The starting design was a 66-residue helical minibinder, modelled against strands and neighbouring loops of the Bacillota protein annotated as pilus assembly protein HicB.

Target sequence, possibly one domain of the protein: MNDTYVFPSVFHTEADGISIFFPDLPGCFSCADTMEQAFSRAKEALQLHLYGMEEDGETIPASSPVGKISLRAGETIAMIEAWMPPFRERMDNRATNKTVTIPRWLDTLARREKVNYSQLLQRALKSYLGVGENPSSRVHI

Starting binder: MSKLFFKLVIALAKGSANEFLKKVKKDPKLYKQFLESFEFWIERNPGQRKELEKLKKKFIKLVEKL

Folding the sequences together gives this model.
Amino acid sequence: MNDTYVFPSVFHTEADGISIFFPDLPGCFSCADTMEQAFSRAKEALQLHLYGMEEDGETIPASSPVGKISLRAGETIAMIEAWMPPFRERMDNRATNKTVTIPRWLDTLARREKVNYSQLLQRALKSYLGVGENPSSRVHI
Amino acid sequence: MSKLFFKLVIALAKGSANEFLKKVKKDPKLYKQFLESFEFWIERNPGQRKELEKLKKKFIKLVEKL
């Protein structure tokens, strides 16, 4: 796993805007209205695609040399750099939803006491996994 | 047309293509244009073939259910 990647992208320009793809990364697509936006959008798409490959344990391919990339009319190559550590941190800190089922009597009591299910679940998980924070809670799993 | 096609492709990959399905239901020419765009980009980008063919099949199935 590397912290920096550089991949060639192709900016395909038509009257309706710019279409963006990465020859080495199947499924990594984006689009934009302006060239400035295209660079920002290409970087975001690259980072997200590489993050997904890392999470799935996929091997990230080598980038193609610029000279091996065939271009059509209205296309240009843009070399896009992805600096992954800040992106991984943002993705790892985002919230996710989990659907759980609990006995109805327990749900009734918890709602009556206005329990914060998310906070309680996070505390229990951190405690069980031995990570993260210094709880002083009576909550126990 | 290619930007609009790429928007469709991105929406299909995200599972959020409802706006495009509404549009092609009302406009059979647009549906044909999208199918032609799939064939064009599959032919022109061999490395993308597997992904684009998967999304094309998904698109056709979603339209058939309308």
């Amino acid at each position: 796993m590397n912290d920096t990647y550089v991949f060639p992208s192709v900016f395909h320009t038509e009257a309706d805007g710019i279409s963006i793809f990465f020859p080495d990364l199947p499924g990594c697509f984006s689009c934009a209205d302006t060239m400035e936006q295209a660079f920002s959008r290409a970087k975001e798409a690259l980072q997200l695609h590489l993050y997904g490959m890392e999470e799935d344990g996929e091997t990230i391919p080598a980038s193609s040399p610029v000279g091996k990339i065939s271009l059509r009319a209205g296309e240009t190559i843009a070399m896009i750099e992805a600096w992954m550590p800040p992106f991984r941190e943002r993705m790892d800190n985002r919230a996710t939803n989990k659907t759980v089922t609990i006995p109805r009597w327990l749900d009734t009591l918890a709602r009556r006491e206005k329990v914060n299910y998310s906070q309680l679940l996070q505390r229990a998980l951190k405690s069980y996994l031995g990570v993260g924070e210094n709880p002083s809670s009576r909550v126990h799993i | 047309m290619s930007k609009l096609f790429f928007k469709l492709v991105i929406a299909l990959a995200k599972g959020s293509a409802n706006e495009f399905l509404k549009k092609v239901k009302k406009d059979p020419k647009l549906y044909k244009q999208f199918l032609e765009s799939f064939e064009f980009w599959i032919e022109r980008n061999p490395g993308q073939r597997k992904e684009l063919e998967k999304l094309k099949k998904k698109f056709i199935k979603l339209v058939e259910k309308l």

All structures and binding effects described here were computed, not measured.

The backbone of binder residues M1 to L4 hydrogen-bonded to a patch formed by target E14, D16 and S19. Further along helix 1, F6, V9 and I10 gathered around target F29. W41 and R44 in helix 3 reached toward target H12, F21 and R72, while helix 4 lay over target P26, G27 and F29. This design was the first running best.

The first mutant, W41Y, replaced the helix 3 tryptophan that rested on target H12 and F21. It was a far poorer predicted binder. The tyrosine hydrogen-bonded to target H12 but gave up the packing, and binder S2 and K3 lost their bonds to target S19. The broad indole ring probably helped seat the binder in a way the smaller ring could not.

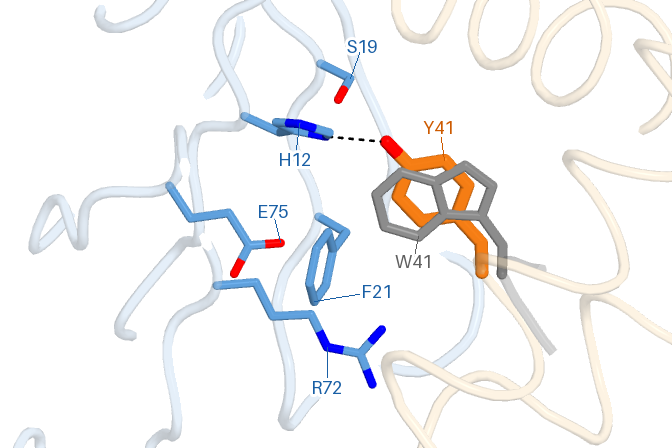
W41Y near target H12, F21 and R72, with the old side chain in gray, the new one in orange and target residues in blue. Each close-up shows one of several predicted models, with close polar atoms joined by dashes; only those that persist from model to model count as bonds in the text.

L4I/I10A/R44Y altered two helices. L4 had bonded through its backbone to target D16, I10 had touched target F29 and S30, and R44 had lain against target R72. The result was a large predicted loss. The mutant could not be placed reliably on the target. Trimming I10 may have removed useful nonpolar surface, but no single swap could be blamed.

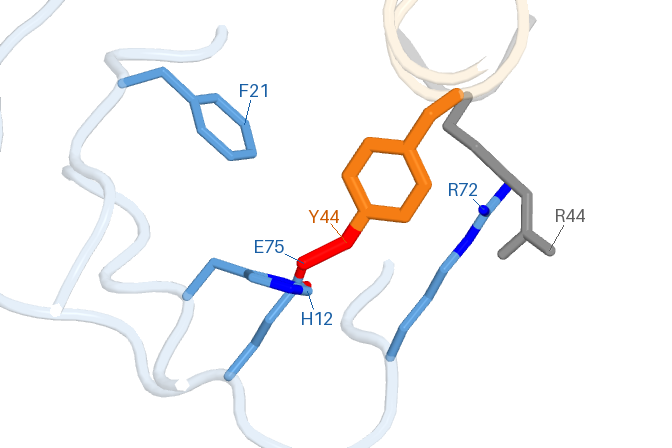
R44Y beside target H12, F21, R72 and E75.

R44E reversed the charge of the helix 3 arginine that sat close to target R72, itself positive. The swap was computed to be unfavorable. The glutamate stayed against target R72 and formed a salt bridge with it, an apparent improvement, so these contacts did not explain the loss.

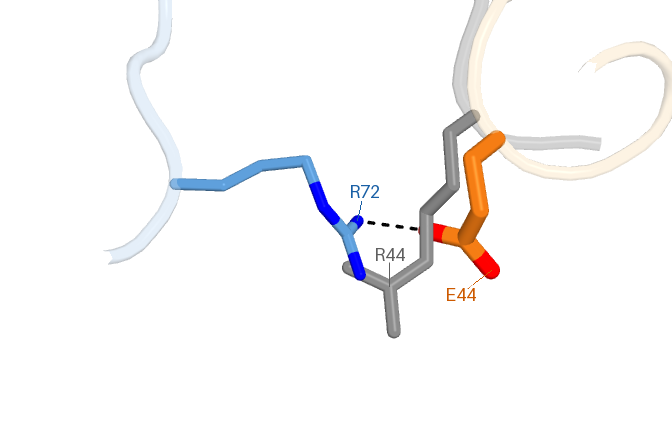
R44E next to target R72.

L4E put an acid near the start of helix 1, where leucine had engaged target D16 only through its backbone. Predicted binding was about the same, and the swap was not kept. Glutamate made the same bond, as might be expected of a contact that uses no side-chain atoms.

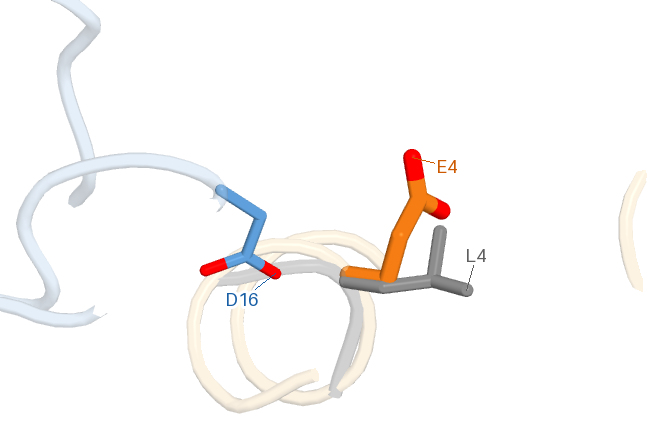
L4E with target D16.

Q48L replaced a helix 4 glutamine that hydrogen-bonded to the backbone of target F22 and G27 and leaned on target P26 and F29. This mutant was a poorer predicted binder. Leucine packed against target F21 and F29, but its side chain cannot form hydrogen bonds. Nonpolar contact apparently did not make up for leaving the target backbone without its partner.

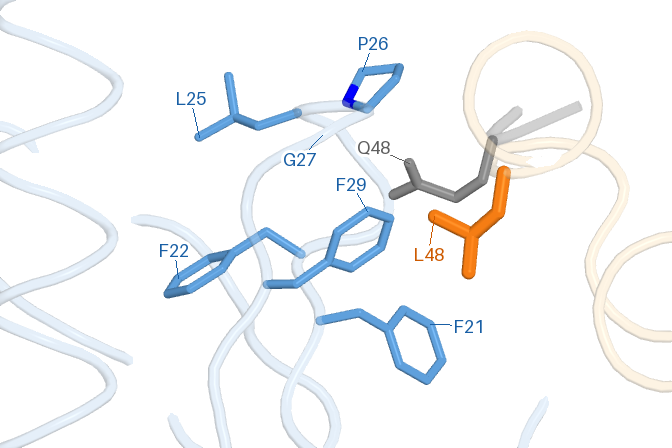
Q48L among target F21, F22, P26, G27 and F29.

One turn along helix 4, E51V changed a glutamate that lay against target G27. It was computed to be favorable and became the running best. Valine touched target P26 as well as G27. A compact nonpolar side chain likely suited this uncharged loop better than a carboxylate with no charged partner there.

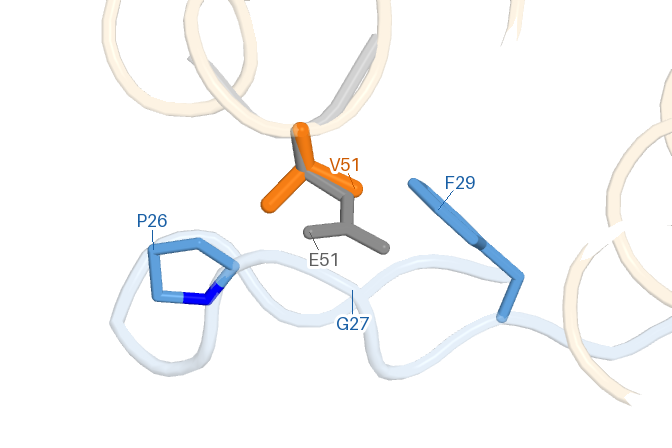
E51V facing target P26, G27 and F29.

N45A shortened the asparagine between helices 3 and 4, which contacted target F21. A predicted gain followed, and the running best now carried N45A/E51V. Alanine still reached target F21, suggesting that a methyl group could supply the contact without the cost of holding a polar amide against the ring.

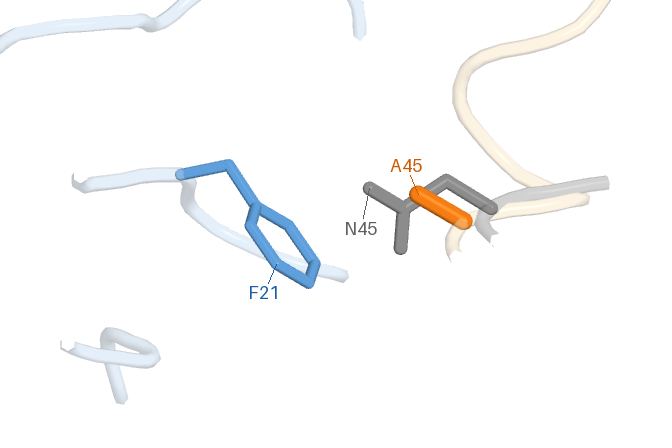
N45A alongside target F21.

Q48V placed a short, branched side chain where glutamine bonded to the backbone of target F22 and G27. The predicted loss was large. Valine preserved the packing with target P26 and F29, but the hydrogen bonds were gone. As with leucine, the missing amide was the likely cause.

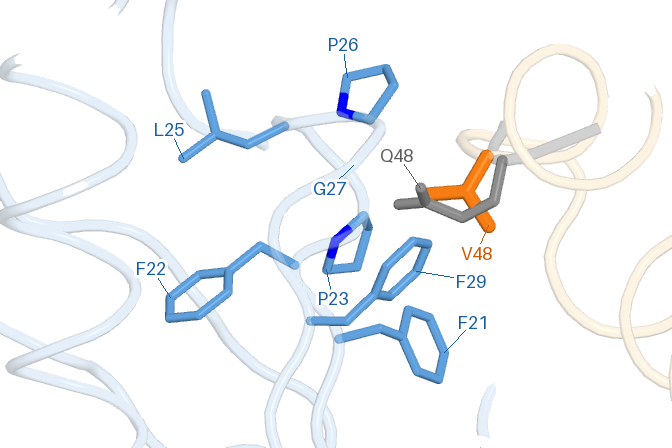
Q48V near target F22, P26, G27 and F29.

Q48R exchanged that same backbone-bonding glutamine for a long, positive residue. It was computed to be strongly unfavorable, and no dependable bound arrangement emerged. Arginine can donate hydrogen bonds, so the three substitutions together suggested that the site needed glutamine's particular reach and neutral amide.

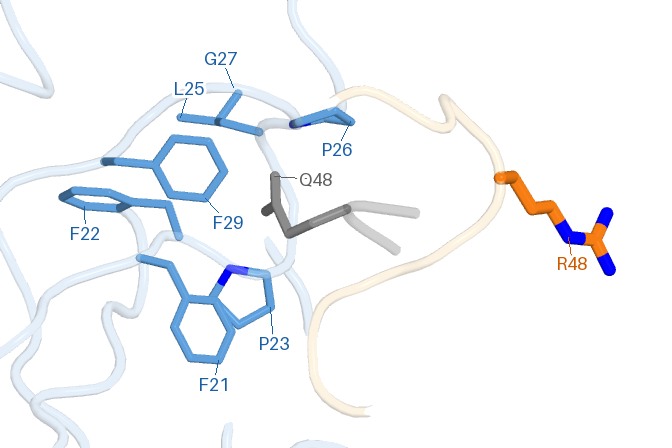
Q48R laid onto the earlier design's pose, with target F22, P26, G27 and F29.

R44E was then made in the N45A/E51V background. Here R44, still near target R72, also bonded to the backbone of target S70 and formed a salt bridge with target E75. The mutant was a much poorer predicted binder. Glutamate paired with target R72 but gave up those other partners. Arginine's reach and charge seemed to suit the wider patch despite its positive neighbour, which might also underlie the earlier result.

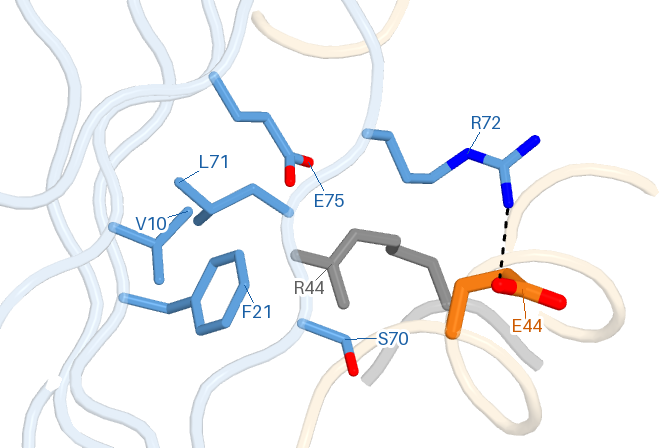
R44E with target S70, R72 and E75.

G47F added a ring in helix 4, where glycine only grazed target P26. The swap came out as a predicted loss. Phenylalanine found target P23, a contact that did not account for the outcome. Glycine may have allowed a backbone shape useful near the start of this helix.

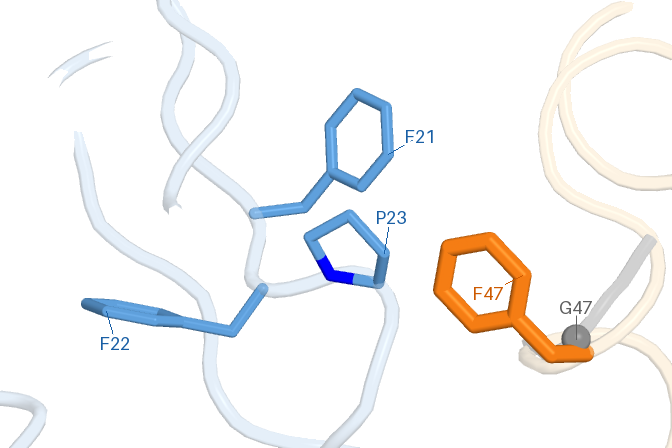
G47F beside target F21, F22 and P23.

E43Q neutralized a helix 3 glutamate in marginal contact with target R72. Computed binding hardly moved, and the running best stood. Glutamine made no lasting contact with the target, so the charge apparently contributed little in this background.

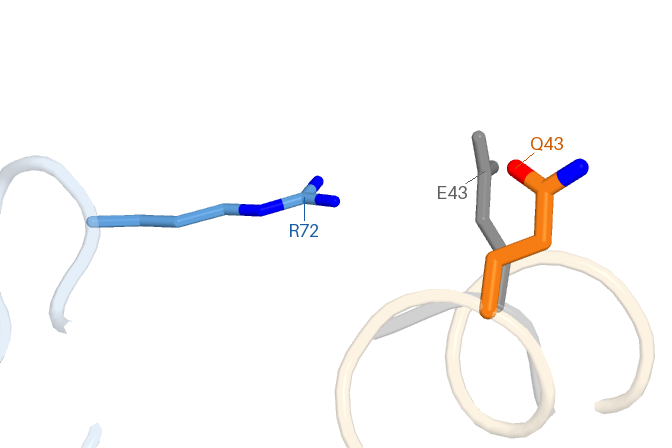
E43Q and target R72.

F6E put an acid in place of the helix 1 ring that lay across target S19, I20, F21 and F29. It was computed to be highly unfavorable. The mutant had no trustworthy position on the target, plausibly because a central hydrophobic contact had become a charge that is costly to bury.

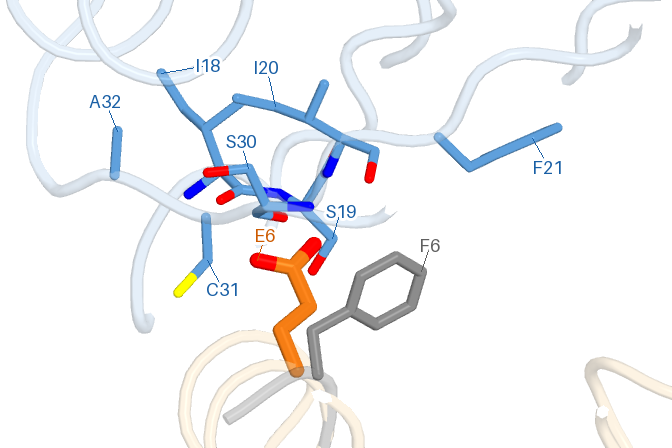
F6E laid onto the earlier design's pose, near target S19, I20, F21 and C31.

M1N changed the binder's first residue, whose backbone bonded to target D16. The swap was roughly neutral for predicted binding and was left behind. Asparagine kept that bond. Binder L4 lost its own bond to target D16 and S2 eased off target E14, with little apparent cost.

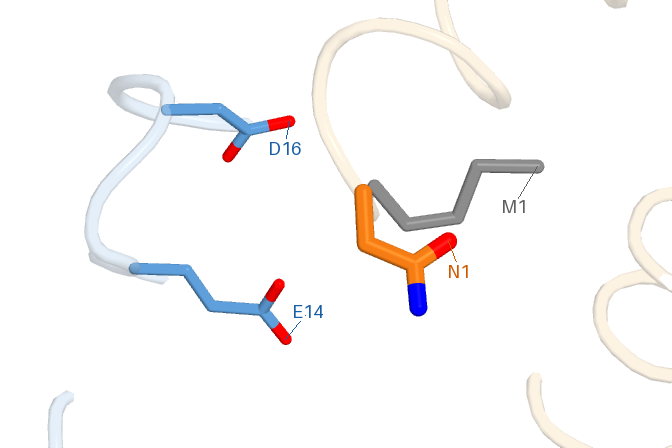
M1N near target E14 and D16.

S2R enlarged the serine at the tip of helix 1, which bonded through its backbone to target E14, D16 and S19 and through its hydroxyl to E14. A large predicted loss resulted. Arginine retained only the bond to target D16, and binder K3, L4 and F6 also lost contacts. Its bulk probably kept the helix tip from settling against the target.

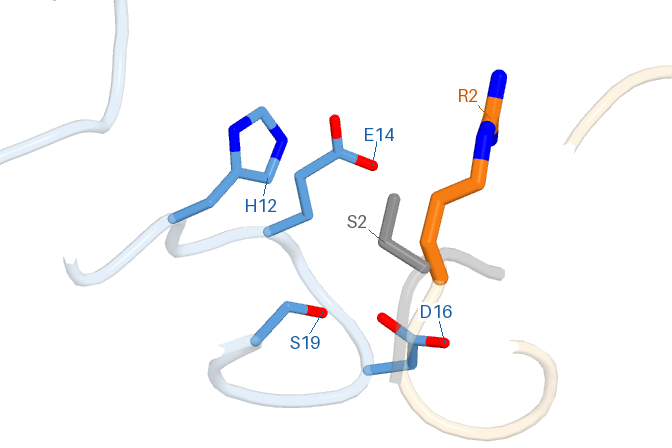
S2R among target H12, E14, D16 and S19.

K3T/F6L/E43W came next. K3 had lain along target D16, G17 and C31 with a salt bridge to D33, F6 had covered its hydrophobic patch, and E43 had skimmed target R72. The combination was a far poorer predicted binder. T3 bonded to target D16 but lacked the salt bridge, L6 no longer reached target I20 or F21, and W43 rested on target R72. Either helix 1 swap could have been costly, but their effects were not separated.

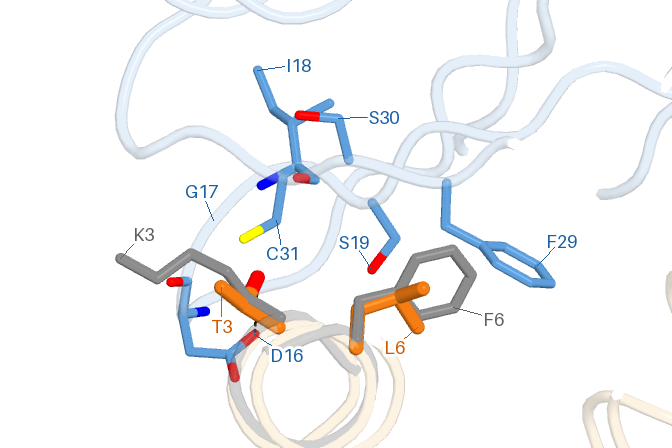
K3T and F6L with target D16, G17, S19, F29 and C31.

K3R/F6A/K7L changed the same salt-bridging lysine and aromatic ring, along with K7, which touched target C31. Together they were computed to be very unfavorable. R3 kept the bridge to target D33 and L7 stayed on target C31, whereas A6 scarcely reached the surface and binder I10 came off target F29. Loss of the ring was a plausible cause, consistent with the other F6 mutants, though not isolated here.

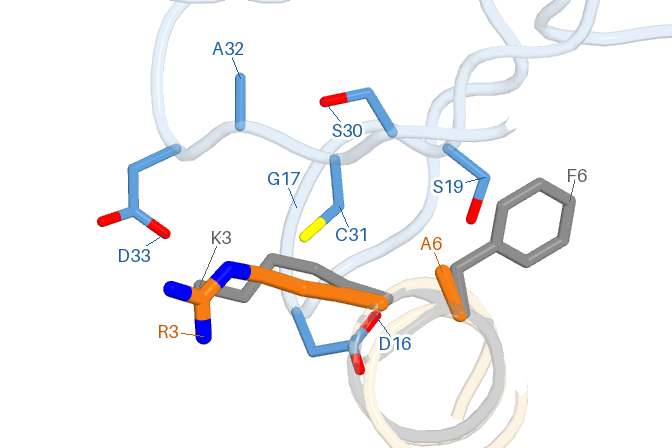
K3R and F6A near target D16, S19, C31 and D33.

A13Q/Q33R/F40Y involved positions with little prior contact. A13 in helix 1 and Q33 in helix 3 had no regular partner on the target, and F40 just brushed target R72. The mutant was a better predicted binder, and all three swaps entered the running best. Q13 bonded to the backbone of target G27 and lay against F29. Y40 hydrogen-bonded to target R72, which also gained a salt bridge from binder E43, while R33 stayed out of contact. The added polar contacts at the rim may have produced the gain, but no swap could be credited alone.

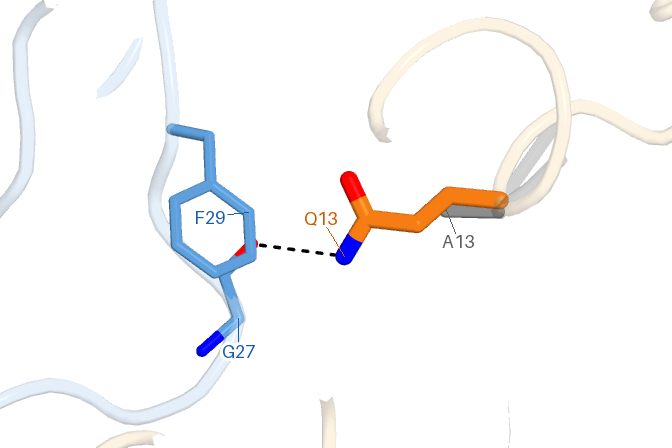
A13Q facing target G27 and F29.

V9W/W41N/L52M replaced V9 and L52, which met target F29 from helices 1 and 4, and the tryptophan on target H12 and F21. This was a large predicted loss, with no reliable placement of the binder. Crowding at target F29 and removal of the indole were both possible causes, the latter in line with W41Y.

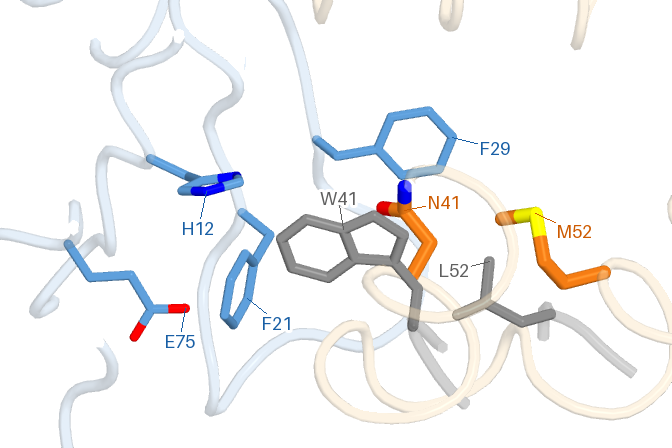
W41N and L52M with target H12, F21 and F29.

The overall best was A13Q/Q33R/F40Y/N45A/E51V, a far better predicted binder than the start, with a confidently modelled interface.

Final binder: MSKLFFKLVIALQKGSANEFLKKVKKDPKLYKRFLESFEYWIERAPGQRKVLEKLKKKFIKLVEKL

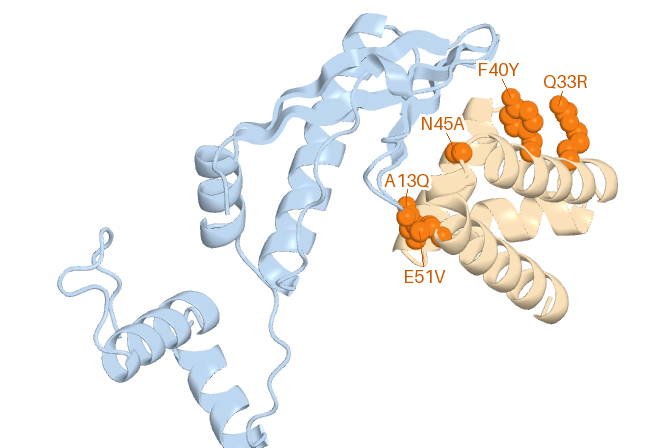
The whole final complex, with the target in pale blue, the binder in pale orange and side chains that differ from the start as orange spheres.

The predictions favored a binder that covered target F21 and F29 with nonpolar side chains: phenylalanine at binder position 6 and tryptophan at 41, with alanine at 45 and valine at 51, the latter also lying over target P26 and G27. Binder V9, I10 and L52 completed that surface, although none was changed alone.

Around this core, the predictions favored well-placed polar groups. These were a small serine at binder position 2, glutamine at 48 to bond with the target backbone, and arginine at 44 to reach target S70 and E75. Binder K3 paired with target D33, and Q13 and Y40 extended the rim, though the evidence for these came only from combined swaps. Positions 1, 4 and 43 each tolerated the single swap tried. The changes to avoid were shrinking or charging the aromatic anchors, adding bulk at 2 or 47, replacing the amide at 48, and reversing the charge at 44 on the strength of one positive neighbour.